# Designing a minibinder for the quinol monooxygenase YgiN

The target is the quinol monooxygenase YgiN from Actinomycetota.

Target sequence: MHVMIRSKVGAEHVERSLELLREVYAELDRVRPERLRYASYQLDDKVTFVAFAEMDGPEVLRPLEAFQRYRAALDEFCEDPPELTMLDEVGSYGFR

Starting minibinder: MTFKEAYELLEEFFSKYPKVKKYAKRALEFLEEAAENGEFEEELKENPELFRELLNHLKGAMYNMLASKKYKEVGEKFKKVVELVENS

In silico complex, binder last:
Amino acid sequence: MHVMIRSKVGAEHVERSLELLREVYAELDRVRPERLRYASYQLDDKVTFVAFAEMDGPEVLRPLEAFQRYRAALDEFCEDPPELTMLDEVGSYGFR
Amino acid sequence: MTFKEAYELLEEFFSKYPKVKKYAKRALEFLEEAAENGEFEEELKENPELFRELLNHLKGAMYNMLASKKYKEVGEKFKKVVELVENS
């Protein structure tokens, strides 16, 4: 499945969100879960984050403790919860 | 199933599981807008574009819960509600 996750945090939470997100990528580099591709981007407004995930299902994310901490923090940092949108992949190039 | 019946299923579910209602904010807003536009008594299957939009919001909420270690079990229960709406 392919999904886009859009999150908007309060400006006072941006630095903490980036710190938690760095911990997520440190975990991913260490654990190297098979059948997960994940990329995160910060928009030019600094408060909006967009992530893309390719995975067999959302259960791949449950054992990732840094991801669970990041997700739990977003419940507090976002006025509106992160929005997950289902995608149909059209193509990709050069993502590494 | 009508838009009203879908809304009632969601409100019944979230009366039991209020902590996860926030993940369905988009779906509930979509249904409230349908009510304001006079569409609440219409059948979902007779409005295929609106039906697909509703299902996308419901699936987004469902997968958000299912990705969570904390809300896994509630997410599995919500999945049954989404399947009921989808197969209506």
């Amino acid at each position: 499945m392919h999904v886009m996750i859009r999150s908007k945090v309060g400006a006072e939470h941006v630095e903490r969100s980036l710190e938690l997100l760095r911990e997520v990528y440190a975990e991913l580099d260490r654990v190297r879960p098979e059948r997960l591709r994940y990329a995160s981007y910060q928009l030019d407004d600094k408060v909006t984050f967009v992530a893309f995930a390719e995975m067999d299902g959302p259960e791949v994310l449950r054992p990732l403790e840094a991801f669970q901490r990041y997700r739990a923090a977003l419940d507090e940092f976002c006025e509106d919860p992160p929005e997950l949108t289902m995608l149909d992949e059209v193509g990709s190039y050069g993502f590494r | 199933m009508t838009f009203k019946e879908a809304y009632e299923l969601l409100e019944e579910f979230f009366s039991k599981y209020p902590k996860v209602k926030k993940y369905a904010k988009r779906a509930l807003e979509f249904l409230e807008e349908a009510a304001e536009n006079g569409e609440f008594e219409e059948e979902l299957k007779e409005n295929p574009e609106l039906f697909r939009e509703l299902l996308n919001h419901l699936k987004g909420a469902m997968y958000n819960m299912l990705a969570s270690k904390k809300y896994k079990e509630v997410g599995e229960k919500f999945k049954k509600v989404v399947e009921l709406v989808e197969n209506s």

All structures and outcomes here come from a structure prediction model, and none has been measured.

## Round 1: N56D and N64S

Together, N56D and N64S are predicted to improve binding. Both sit in the binder's third helix. Asp56 grazes the target's Met86, while Ser64 keeps a backbone hydrogen bond to the target's Arg71 but gives up asparagine's other bonds to Arg71 and Pro82. The binder's Tyr23 now rests against Arg71. Neither mutation can be credited alone, and both are carried forward.

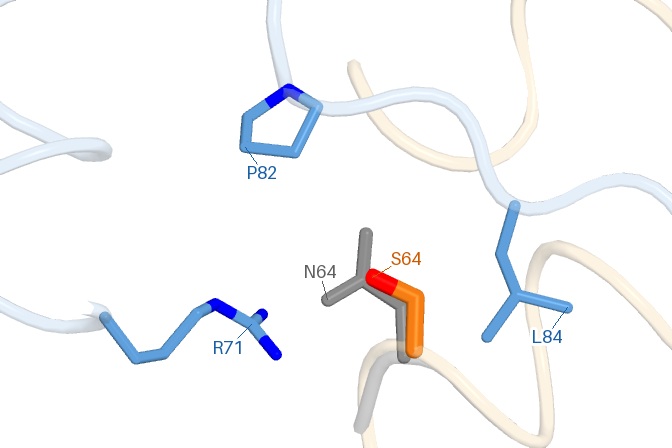
N64S beside the target's Arg71, Pro82 and Leu84, with the old side chain in gray, the new one in orange and target residues in blue. Only one of the repeated predictions is pictured each time, with dashes for its possible hydrogen bonds; the description keeps to bonds found in a majority of the models.

## Round 2: L66Y

L66Y is predicted to weaken binding. Like leucine, the tyrosine lies against the target's Pro58 and bonds through its backbone to Arg62, but farther along the interface the binder's Lys59 loses touch with the target's Met86. The larger ring may shift the third helix. Leu66 stays.

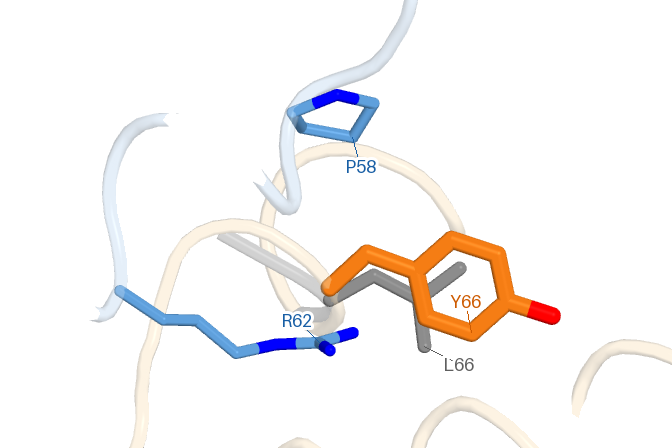
L66Y with the target's Pro58 and Arg62.

## Round 3: K69N

K69N, at the start of the fourth helix, is predicted to be neutral. Asparagine keeps lysine's contacts with the target's Gln68 and adds a hydrogen bond to the backbone of Arg62. The binder's Lys25, however, loses its salt bridge to the target's Asp80, so gains and losses may cancel. The mutation is not kept.

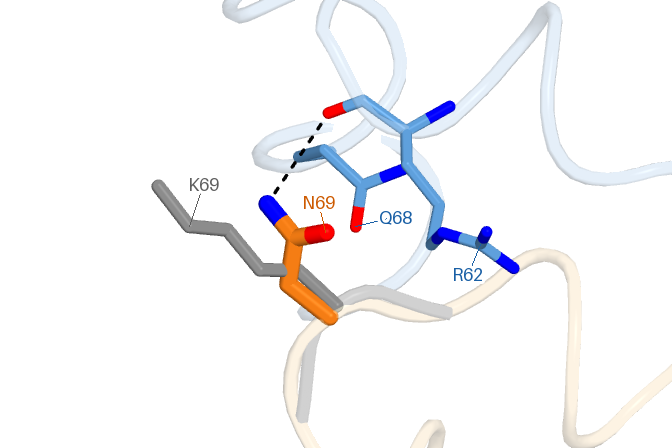
K69N with the target's Arg62 and Gln68.

## Round 4: K69N and K72Y

Pairing K69N with K72Y is predicted to strengthen binding. Tyr72 lies against the target's Arg62, as lysine did, and Asn69 now bonds to both the backbone and side chain of that arginine. Since K69N alone was neutral, tyrosine makes the difference in this pairing, plausibly by replacing a positive charge beside Arg62 with an aromatic ring. This becomes the best design so far.

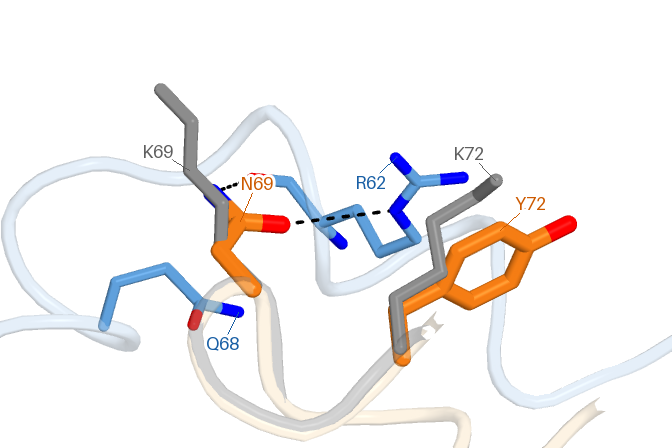
K69N and K72Y with the target's Arg62 and Gln68.

## Round 5: K45E

K45E leaves predicted binding essentially unchanged. Neither side chain at this binder loop position makes lasting contact with the target, which probably explains why reversing the charge matters so little. Lys45 stays.

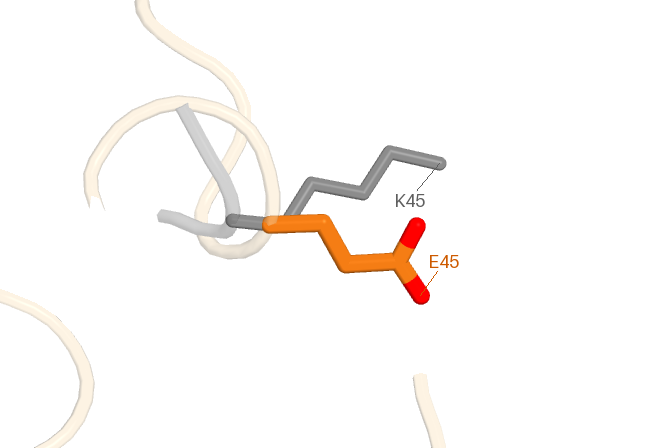
K45E, with no target residue near enough to be drawn.

## Round 6: Y63R and A67E

Y63R with A67E is predicted to impair binding severely. The binder's Tyr63 covered a nonpolar patch formed by the target's Met1, Pro58, Leu84 and Met86, whereas arginine reaches only the methionines. Glu67 gains a salt bridge to the target's Arg71, but also presses its charge against Pro58 and Leu61. Either mutation could be a poor match for this greasy surface, and both are dropped.

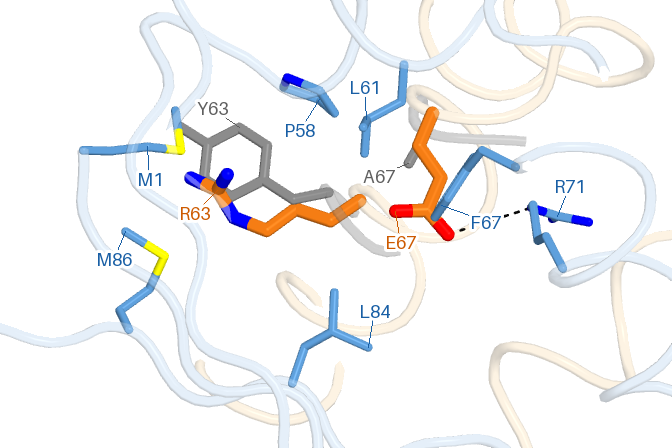
Y63R and A67E among the target's Met1, Pro58, Leu61, Arg71, Leu84 and Met86.

## Round 7: L66F and S68T

The combination of L66F and S68T is predicted to be strongly deleterious. Phe66 still meets the target's Pro58, and Thr68, in the loop after the third helix, still meets Arg71. The binder's Ser64, though, loses its hydrogen bonds to Arg71. Extra bulk at either position may disturb the fit, so the pair is discarded.

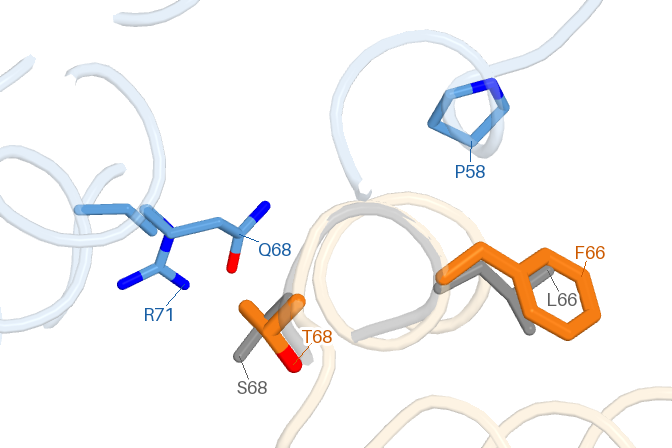
L66F and S68T with the target's Pro58, Gln68 and Arg71.

## Round 8: A67L and Y72K

A67L and Y72K together are predicted to be neutral. Leu67 adds nonpolar contacts with the target's Pro58, Leu61 and Phe67. Meanwhile, Lys72 puts a positive charge back beside the target's Arg62, and the binder's Asn69 lets go of that arginine. A useful mutation may be masking a harmful one, but neither is tested alone or retained.

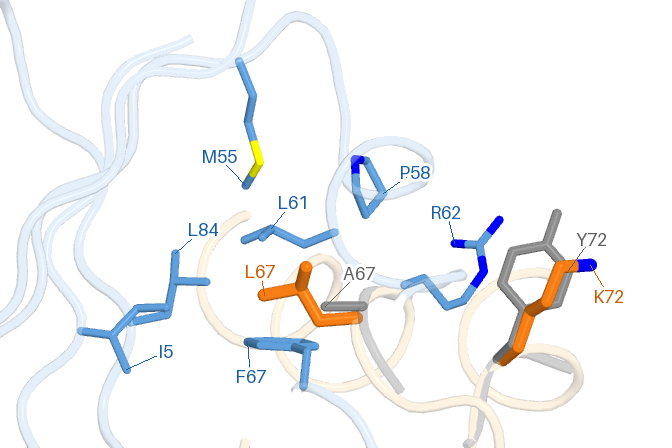
A67L and Y72K with target residues including Pro58, Leu61, Arg62 and Phe67.

## Round 9: G60E

G60E makes little difference to predicted binding. Where glycine only skimmed the target, glutamate extends from the third helix along the strand holding Leu84, Thr85 and Met86, and bonds to the Met86 backbone. The salt bridge between the binder's Arg52 and the target's Asp88 disappears, perhaps offsetting the gain. Gly60 stays.

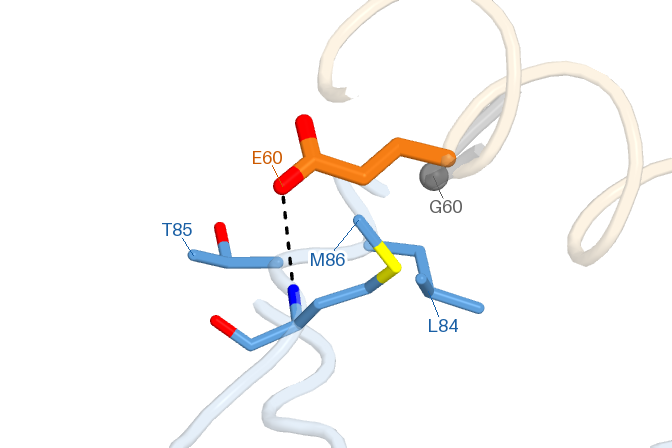
G60E with the target's Leu84, Thr85 and Met86.

## Round 10: K25E and L66P

K25E with L66P is predicted to weaken binding sharply. In the second helix, Glu25 turns a salt bridge with the target's Asp80 into a meeting of like charges. Pro66 still touches the target's Pro58, but proline lacks a backbone hydrogen bond donor and may distort the third helix. Both are plausible causes, and neither is kept.

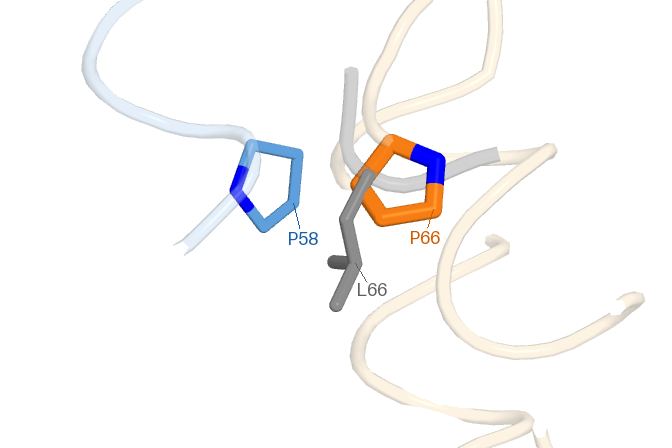
L66P beside the target's Pro58.

## Round 11: R26Q

R26Q is predicted to be neutral. Glutamine, in the second helix, still leans on the target's Glu83 but cannot form arginine's salt bridge. That charge pair apparently contributes little. The design keeps Arg26.

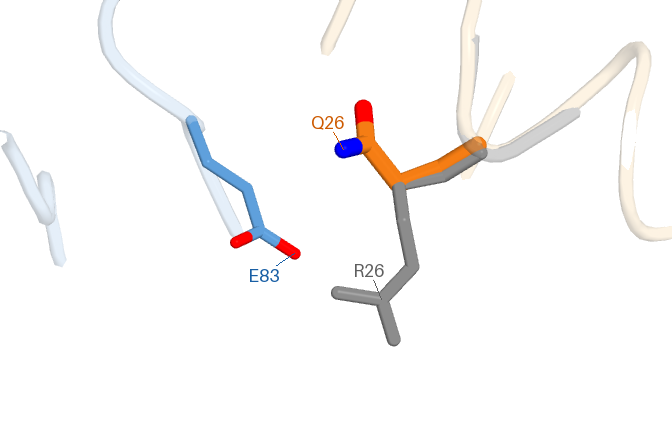
R26Q beside the target's Glu83.

## Round 12: K22G

K22G is predicted to improve binding. Lysine rested on the target's Pro81, which glycine hardly reaches. The neighboring binder residue Tyr23 trades its bond to the target's Asp75 for hydrogen bonding and packing with Arg71, and the binder's Lys70 forms a salt bridge with Asp75. Removing the side chain may let the second helix settle differently. This is now the best design so far.

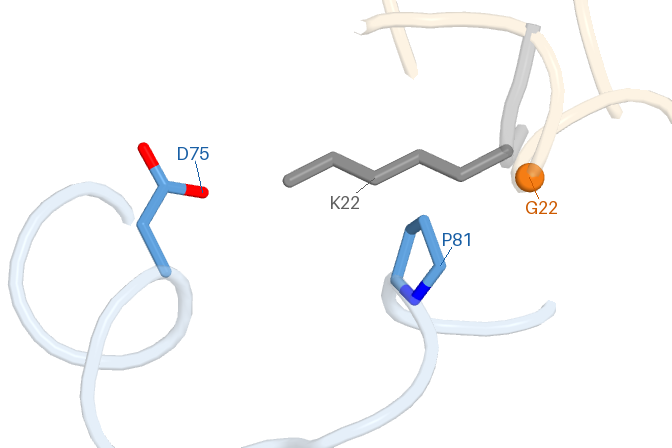
K22G with the target's Asp75 and Pro81.

## Round 13: N69E and Y72K

N69E together with Y72K is predicted to impair binding. Glu69 holds on to the target's Gln68 but, despite its negative charge, makes none of asparagine's contacts with Arg62. Lys72 still touches Arg62. As in round 8, losing Tyr72 coincides with binder position 69 releasing that arginine, though the two effects cannot be separated here. Both mutations are dropped.

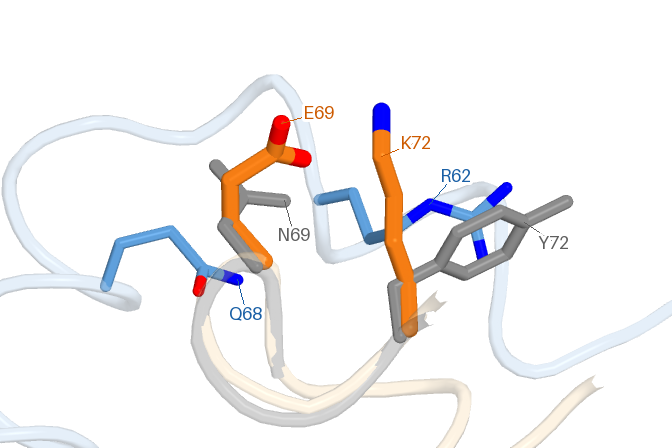
N69E and Y72K with the target's Arg62 and Gln68.

## Round 14: G22Q and R52L

G22Q and R52L are jointly predicted to be highly deleterious. Gln22 restores packing on the target's Pro81, while Leu52, in the third helix, forfeits the salt bridge to Asp88. The binder's Asp56 and Lys59 also leave the target's Met86. That salt bridge vanished without a net penalty in round 9, so its loss may not be the whole explanation. Neither mutation is adopted.

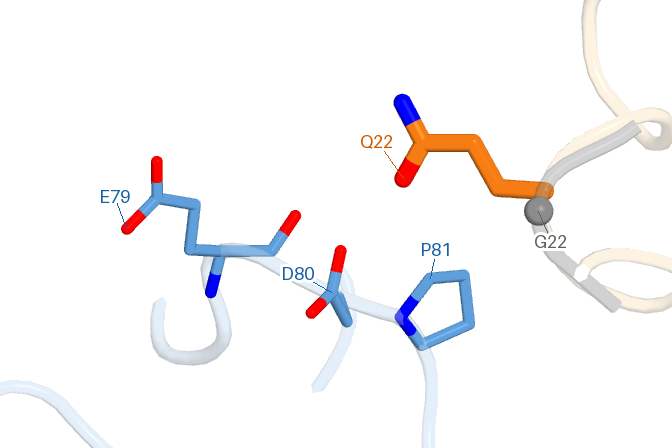
G22Q with the target's Glu79, Asp80 and Pro81.

## Round 15: A24G

With A24G, predicted binding stays about the same. This position in the second helix has no steady contact with the target, and the loss of some packing by the binder's Tyr23 and Asp56 appears to be tolerated. Ala24 remains.

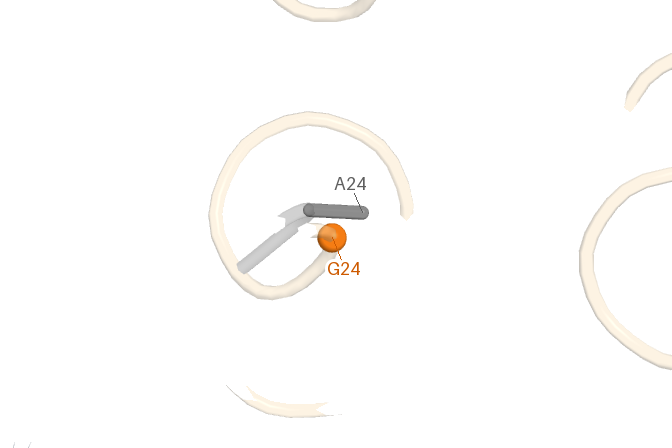
A24G, with no target residue in drawing range.

## Round 16: S68A

S68A is predicted to be neutral. Alanine sits against the target's Arg71 just as serine does, suggesting that this loop position does not need a hydroxyl group. Ser68 stays.

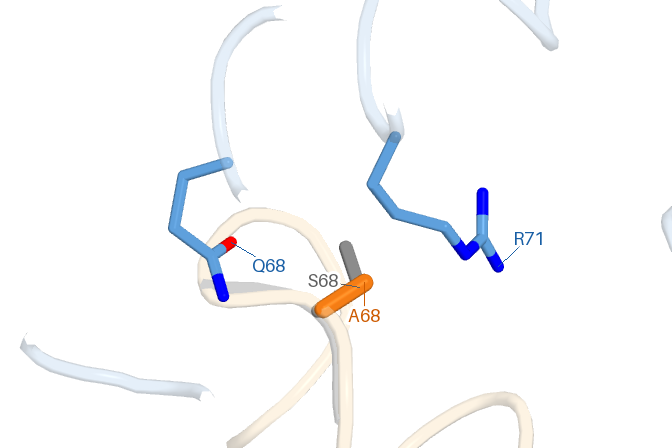
S68A with the target's Gln68 and Arg71.

## Round 17: E42D and R52K

E42D with R52K has no appreciable effect on predicted binding. Both preserve charge: binder loop position 42 still makes no lasting target contact, and Lys52 maintains the salt bridge to the target's Asp88. The pair is not carried forward.

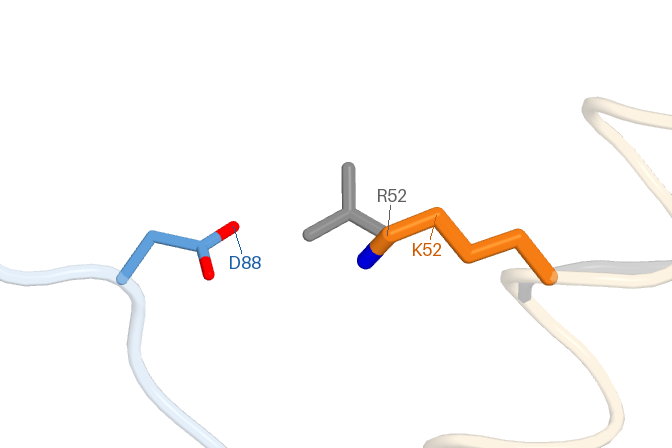
R52K beside the target's Asp88.

## Round 18: S68Q and N69P

S68Q plus N69P is predicted to impair binding greatly. Gln68 on the binder still touches the target's Arg71, but Pro69 loses asparagine's hydrogen bonds to the target's Arg62 and Gln68. The binder's Tyr63 and Ser64 also slip off the target's Leu84. Proline's lack of hydrogen bond donors and glutamine's length could each contribute, and both are discarded.

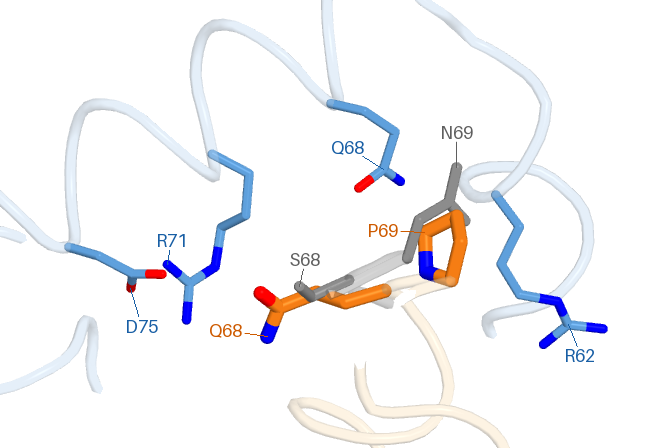
S68Q and N69P with the target's Arg62, Gln68, Arg71 and Asp75.

## Round 19: N69T

N69T is predicted to weaken binding. Threonine touches the target's Arg62 and Gln68 and adds a hydrogen bond to Gln68, but loses asparagine's bonds to Arg62. This single mutation suggests that the asparagine amide has a reach and geometry that a short, branched side chain cannot match. Asn69 stays.

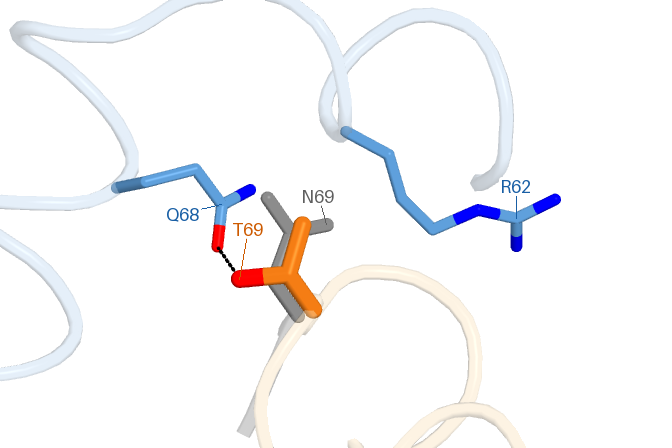
N69T with the target's Arg62 and Gln68.

## The final design

The best design overall comes from round 12. It carries K22G, N56D, N64S, K69N and K72Y, and is predicted to bind far better than the starting minibinder, with a confidently modelled interface.

Final sequence: MTFKEAYELLEEFFSKYPKVKGYAKRALEFLEEAAENGEFEEELKENPELFRELLDHLKGAMYSMLASNKYYEVGEKFKKVVELVENS

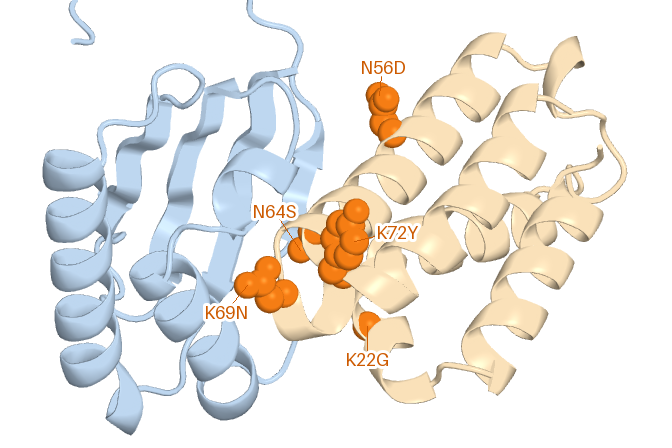
The final complex, with the target in pale blue, the binder in pale orange and side chains that differ from the start as orange spheres.

## What this target wants from a binder

The predictions favor nonpolar cover for the target's Met1, Pro58, Leu84 and Met86, supplied by an aromatic ring at binder position 63 and leucine at 66. Beside the target's Arg62, they favor a hydrogen bonding asparagine at 69 paired with tyrosine at 72. The target's Arg71 is held by the binder's Tyr23, Ser64 and Ser68, with alanine serving equally well at 68. Glycine is preferred to lysine at 22.

Positive side chains at binder positions 25, 26, 52 and 70 meet the target's Asp80, Glu83, Asp88 and Asp75, respectively, although glutamine suffices at 26.

The predictions argue against tyrosine at 66 and threonine at 69. Other warnings come only from paired mutations and are less certain: charges at 63 or 67, phenylalanine at 66, proline at 66 or 69, larger side chains at 68, an acid at 25 or 69, and glutamine at 22 combined with leucine at 52.